Sequence changes in a minibinder modelled against Marinovum ketohydroxyglutarate aldolase

The binder covered a sheet face of Marinovum ketohydroxyglutarate aldolase, where hydrophobic side chains lay among charged ones, and an extended segment alongside it. No binding measurements entered this work; all structures and effects were predicted.

Target sequence: MSDVTLKIVLDDAHRDKSDEVCRALEAAGLRIEDSIPAIGVIFGTADSENLARVKQTRGVLEAEPEAQYQLPPFDSDQPQ

Starting sequence of the 81-residue binder: QEEIRITSFSFTPKEDGSVIVAFRLEDGRRGVAWQDEDGNWMLYLDKRIIPFEAPKELNYIKSIEDIKELLYYAVLAINNQ

Folding the sequences together gives this model.
Amino acid sequence: MSDVTLKIVLDDAHRDKSDEVCRALEAAGLRIEDSIPAIGVIFGTADSENLARVKQTRGVLEAEPEAQYQLPPFDSDQPQ
Amino acid sequence: QEEIRITSFSFTPKEDGSVIVAFRLEDGRRGVAWQDEDGNWMLYLDKRIIPFEAPKELNYIKSIEDIKELLYYAVLAINNQ
């Protein structure tokens, strides 16, 4: 289990340069799945060992797991 | 007849005070909600961007409940497309 799906948010200075940031993200190990240049957001997957490299890519404001809050009906970490 | 449910979400506050909300539907589709510079809520889903309406109080997100409310209106718009 090494892949993590990430939401990448670009800083304002790089919003117009999403092609450049996408190339740098790919070089850092991100496999890009979706891009919304209008708001500077990129989605992709990376091996967890590359998370630091992806987070440190120039132009990246945030790189976080895509799903941080779950809305489960009843499962997951239930206590006994 | 189409109860699309959100199974997970995350949000990112931006420097200009707006928020970007990413979410997953139970069928696995990814969606994103945000405000444009005019304050209009926009929804990305299935490679399309459409506007949707939400209460003005949600222009300033104060809690996770505000995000859940915002996503309710986004899902409503998806169903009415």
């Amino acid at each position: 289990m090494s892949d993590v799906t990430l939401k990448i948010v670009l800083d304002d200075a790089h919003r117009d340069k999403s092609d450049e940031v996408c190339r740098a993200l790919e070089a850092a190990g991100l496999r890009i799945e979706d891009s919304i240049p209008a708001i500077g957001v990129i989605f992709g997957t990376a091996d967890s060992e590359n998370l630091a490299r992806v987070k440190q890519t120039r132009g990246v404001l945030e790189a976080e797991p895509e799903a941080q809050y779950q809305l489960p009906p009843f499962d997951s970490d239930q206590p006994q | 007849q189409e109860e699309i449910r959100i199974t997970s979400f995350s949000f990112t506050p931006k420097e200009d005070g707006s928020v970007i909300v990413a979410f997953r539907l139970e069928d696995g589709r990814r969606g994103v909600a945000w405000q444009d510079e005019d304050g209009n809520w926009m929804l990305y889903l299935d490679k399309r961007i459409i506007p949707f309406e939400a209460p003005k109080e949600l222009n300033y997100i104060k809690s996770i409940e505000d995000i859940k409310e915002l996503l309710y209106y986004a899902v409503l718009a998806i169903n009415n497309q």

Each design was built from, and compared with, the best one so far, called the baseline. Mutated positions always refer to the binder.

The first design combined F to T at position 9, I to V at 20 and Y to I at 44, which was predicted to hurt binding. The pose shifted, strand position 9 lost its backbone hydrogen bonds to target Q68 and Y69, position 20 nearly left target V41, and isoleucine lacked the hydroxyl to bond target D34.

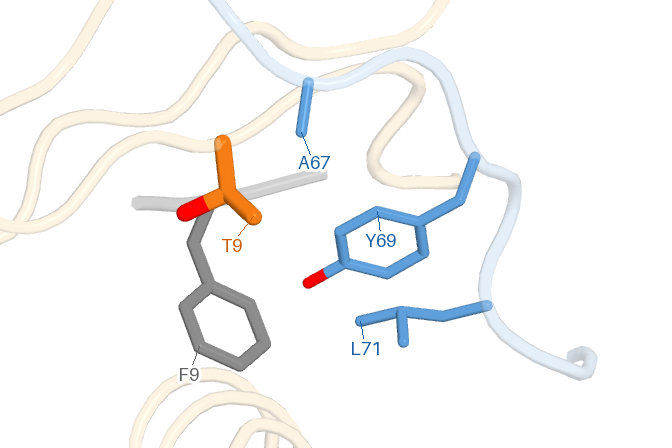
F to T at position 9 near target A67, Y69 and L71, with the old side chain gray, the new one orange and target residues blue. Only one of the repeated predictions is pictured each time, with dashes for its possible hydrogen bonds; the description keeps to bonds found in a majority of the models.

For W to S at position 34, L to R at 45 and K to I at 68, the computed verdict was an impaired binder. Serine gave up tryptophan's packing against target I39. Helix residue I68 added contact with target Y69, but the binder's first strand slipped to different backbone partners.

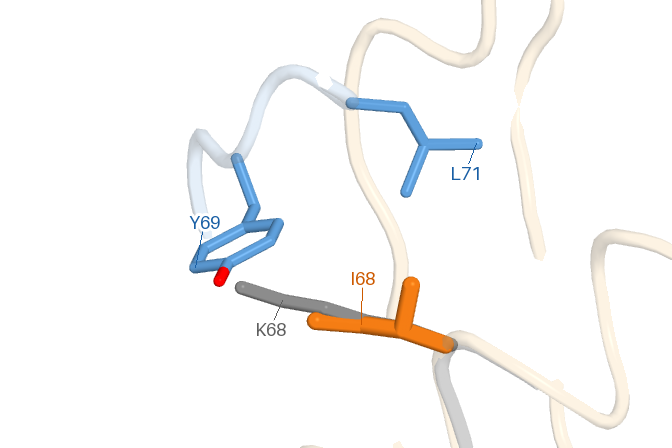
K to I at position 68 near target Y69 and L71, with the old binder laid onto the new pose.

With V to F at position 32, Y to F at 44 and I to N at 64, the baseline remained much the better predicted binder. Binder F32 reached target I39, but position 44 lost its bond to target D34, and polar N64 scarcely met the ring of target Y69.

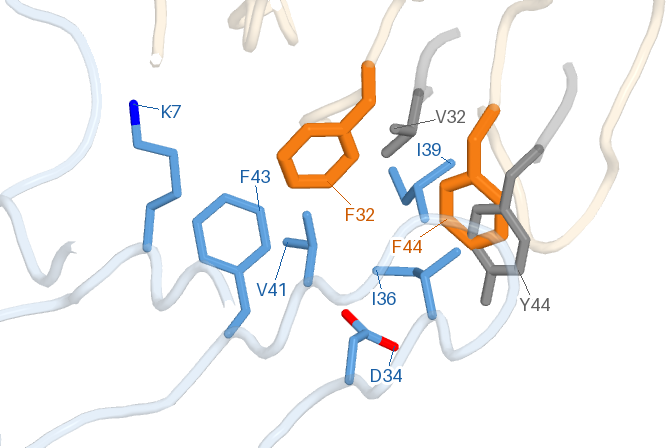
V to F at position 32 and Y to F at 44 near target D34, I36, I39 and F43.

Following T to H at position 7, I to A at 20 and R to H at 30, predicted affinity decreased sharply. No reliable pose emerged. Binder R30 had formed salt bridges with target E33, D34 and E66, which the shorter, mostly neutral histidine probably could not replace.

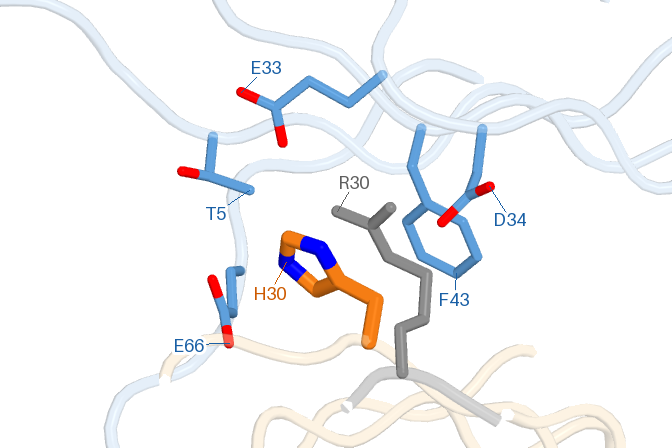
R to H at position 30 near target E33, D34, F43 and E66.

The design with E to K at position 2, S to M at 10 and A to V at 74 was predicted to bind worse than the baseline. Only position 10 contacted the target. Methionine packed against target K7 and E66 but forfeited serine's hydrogen bonds to the former's side chain and the latter's backbone.

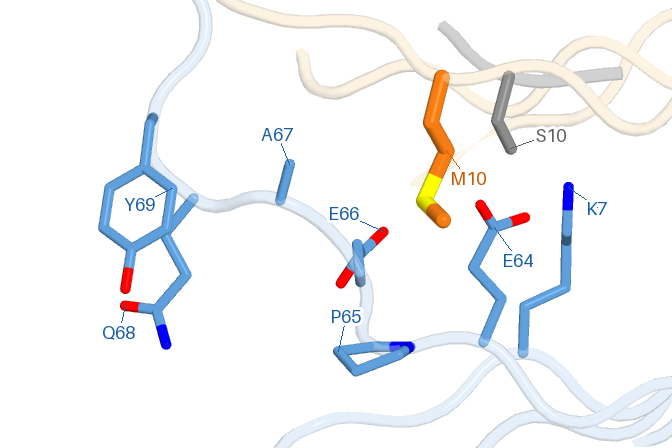
S to M at position 10 near target K7, E66 and Q68.

Built with F to Q at position 23, R to L at 30 and I to T at 64, the next design was the weaker predicted binder. Leucine kept contact with target F43 but could form no salt bridges, threonine left target Y69, and the pose moved.

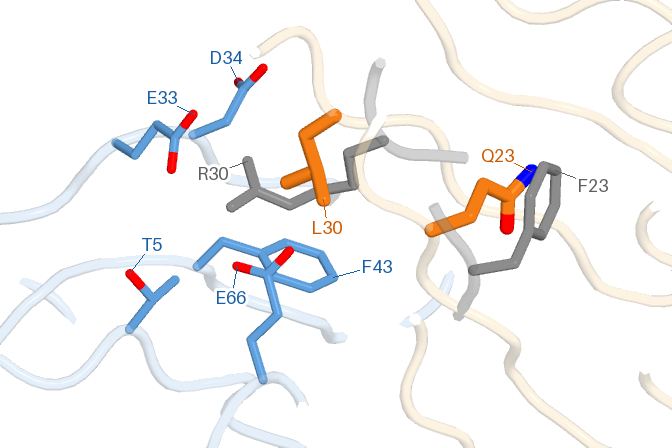
R to L at position 30 and F to Q at 23, with target E33, D34, F43 and E66.

Next came A to I at position 22, R to Q at 24 and K to Y at 47, which hurt modelled binding. Binder I22 added packing against target K7, but removing the two positive charges cost salt bridges to target E66 and D34.

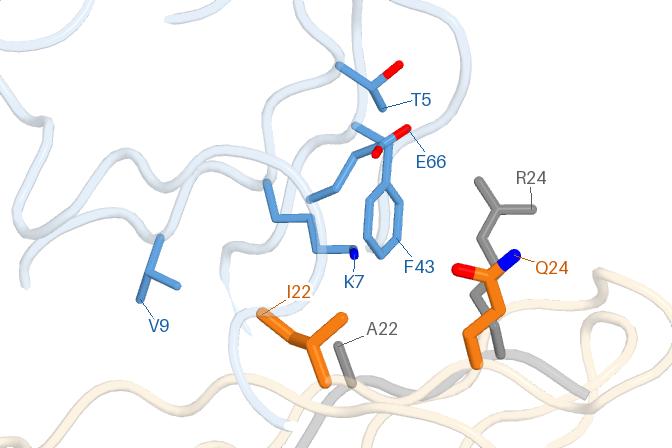
A to I at position 22 and R to Q at 24 near target K7, F43 and E66.

For E to D at position 15, I to H at 20 and I to V at 64, the prediction was an impaired binder. Histidine traded hydrophobic contact with target V41 for a hydrogen bond to target K7, while binder S10 lost its own. Valine appeared too short to reach target Y69.

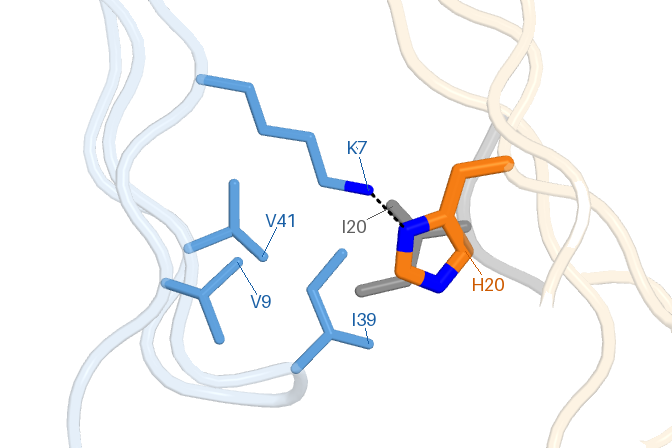
I to H at position 20 near target K7, V9 and V41.

With F to P at position 11, E to V at 15 and I to L at 64, the baseline was roughly matched in predicted binding. Proline and leucine both preserved packing against target Y69. Binder P11 made a backbone hydrogen bond to target K7, while binder S10 lost its bond to target E66.

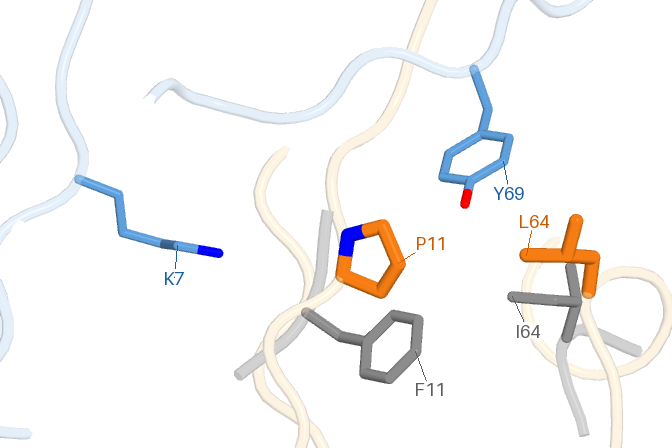
F to P at position 11 and I to L at 64 near target K7 and Y69.

After E to L at position 15, A to F at 22 and K to E at 68, computed affinity was maintained. Binder F22 spread across target K7, V9, V41 and F43, perhaps offsetting the loss of the bonds from binder S10 to target K7 and from binder R30 to target D34.

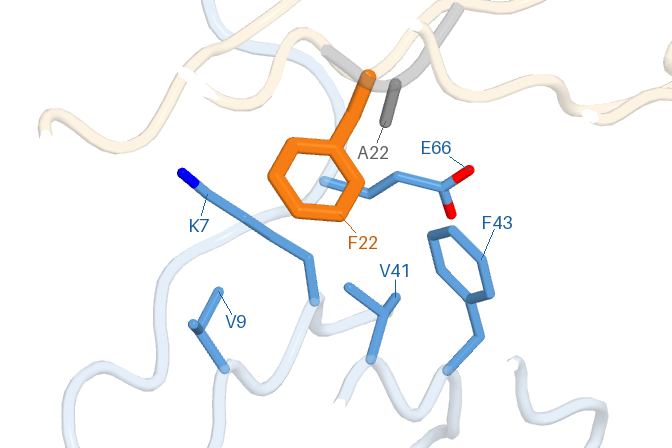
A to F at position 22 near target K7, V9, V41 and F43.

The design with Q to G at position 1, E to P at 2 and I to F at 50 was predicted to bind better, and became the baseline. None of these positions steadily touched the target before or after, so contacts did not explain the gain.

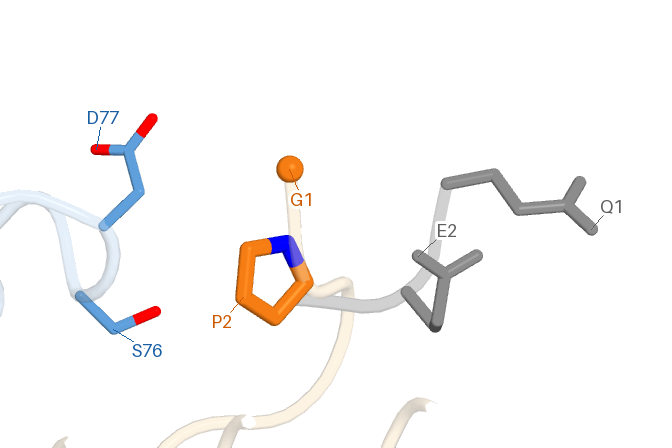
E to P at position 2 and Q to G at 1, with target S76 and D77 and the old binder laid onto the new pose.

Built with F to L at position 9, T to V at 12 and V to H at 32, the next design was by far the weaker predicted binder, with no dependable pose. The mutations removed an aromatic ring from target Y69 and L71, deleted a hydroxyl bonded to target K7, and put a polar group where valine had met target I36 and F43.

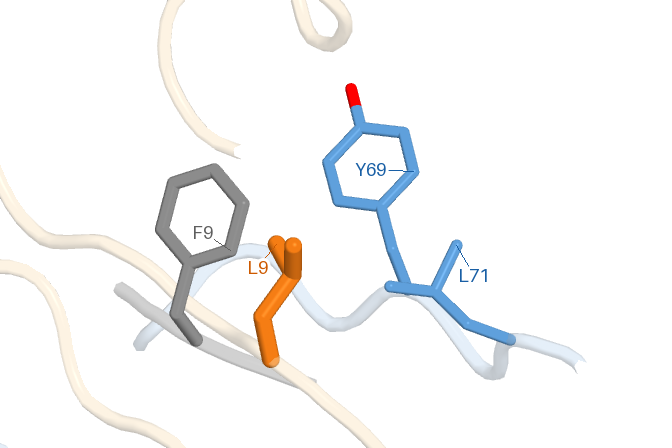
F to L at position 9 near target Y69 and L71.

Then came S to Q at position 10, R to Y at 24 and R to N at 30, which greatly hurt predicted binding. Glutamine bonded to the backbone of target A67 but only packed against target K7. Both arginines' salt bridges to the target's acidic patch disappeared.

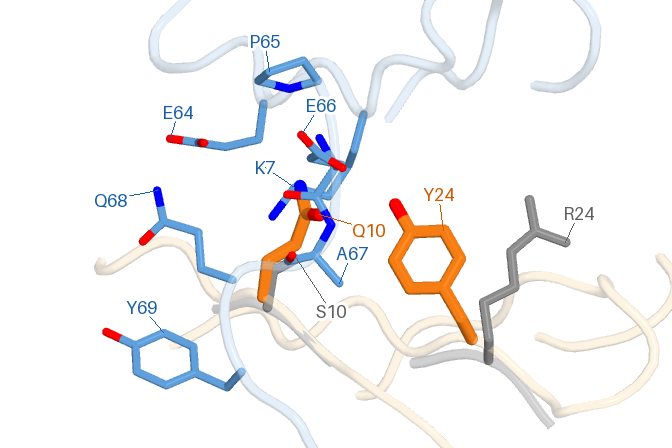
S to Q at position 10 and R to Y at 24 near target K7, E66 and A67.

For F to P at position 11, E to S at 26 and K to E at 68, the computed verdict was an improved binder, and all three were carried forward. Proline retained this baseline's contacts with target K7 and Y69, while binder E68 drew away from target L71. Binder S10 and T12 gained hydrogen bonds to target K7, Q68 and E62, possibly outweighing contacts lost with target D34 and E66. The mutations at 11 and 68 had each appeared in a neutral design, so none could be singled out.

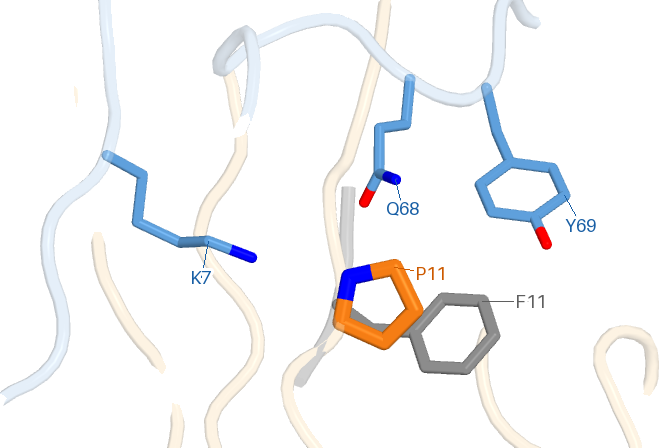
F to P at position 11 near target K7, Q68 and Y69.

With P to R at position 13, K to Y at 14 and E to L at 37, the baseline was about matched in modelled binding. Tyrosine exchanged a salt bridge to target D12 for packing against target V9, perhaps an even trade. The other two new residues made no lasting contact.

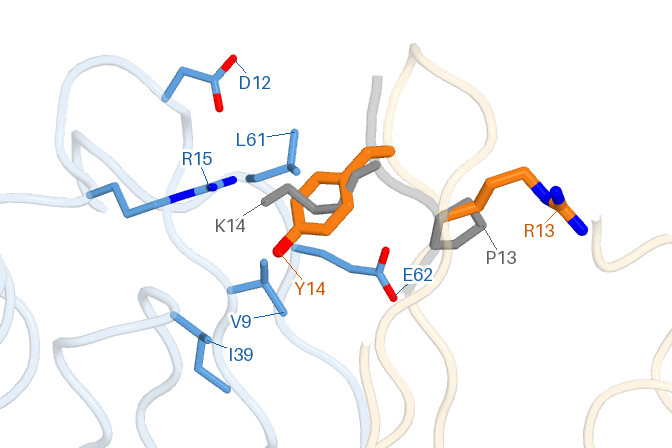
K to Y at position 14 and P to R at 13 near target V9, D12, L61 and E62.

Following V to L at position 32, Y to S at 44 and Y to W at 72, predicted affinity decreased. Leucine touched target V41 in place of F43. Serine, despite its hydroxyl, seemed too short to bond target D34 and only grazed target I36.

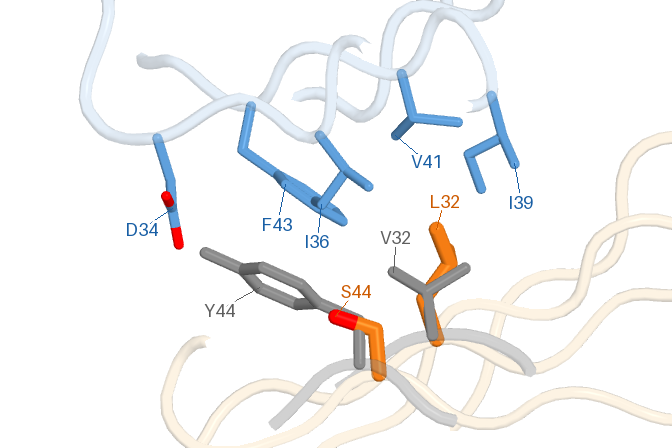
V to L at position 32 and Y to S at 44 near target D34, I36, V41 and F43.

The design with R to N at position 5, S to M at 10 and P back to F at 11 was predicted to bind far worse. Positions 10 and 11 kept packing but lost all their hydrogen bonds to target K7 and Q68, and binder T12 lost its bond to target E62.

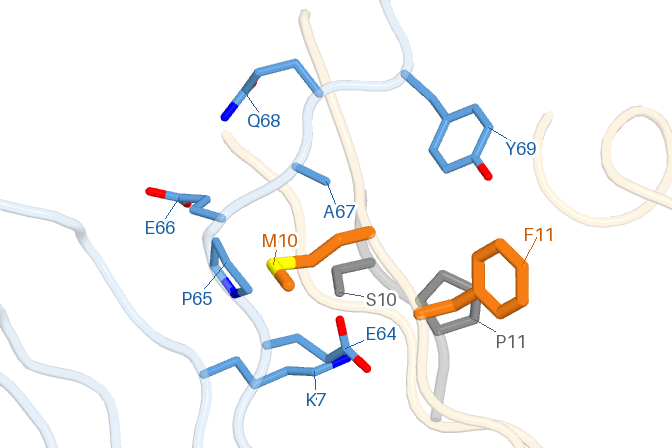
S to M at position 10 and P to F at 11 near target K7, Q68 and Y69.

Built with R to E at position 5, P to R at 13 and G to A at 31, the next design was the stronger predicted binder and became the baseline. The new residues made marginal contact at most. Binder E15, however, settled against target D11 and D12 and bonded to the latter's backbone, suggesting an indirect effect.

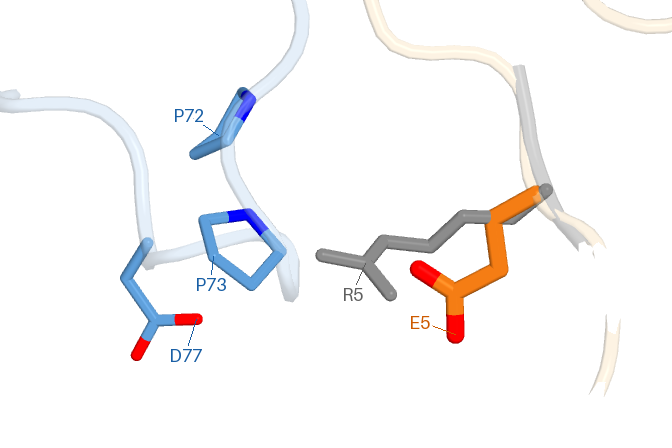
R to E at position 5 near target P72, P73 and D77.

That design was the best overall, with a confidently modelled interface and far better predicted binding than the start. It carried G1, P2, E5, P11, R13, S26, A31, F50 and E68.

Final sequence: GPEIEITSFSPTRKEDGSVIVAFRLSDGRRAVAWQDEDGNWMLYLDKRIFPFEAPKELNYIKSIEDIEELLYYAVLAINNQ

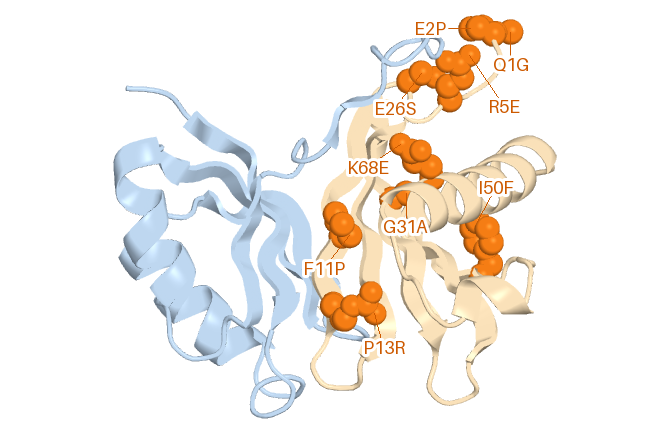
The final complex, with the target pale blue, the binder pale orange and side chains differing from the start as orange spheres.

Because mutations came in threes, single-position preferences remained inferences. The predictions favored a binder strand paired with the target backbone at Y69 and L71, with aromatic F9 against those side chains and isoleucine or leucine at binder position 64 reaching target Y69. They favored small hydroxyl residues at binder positions 10 and 12 to bond target K7, Q68 and E62, with proline suitable between them. Hydrophobic binder I20, V32 and W34 covered the patch around target I39, V41 and F43, binder Y44 bridged target D34 and I36, and binder R24 and R30 supplied positive charge for target E33 and E66.

The predictions disfavored designs with longer side chains at position 10, smaller or polar ones at 20 and 64, or replacements at 9, 24, 30, 32 or 44. Predicted gains came from leaving these contacts largely intact while changing mostly peripheral residues.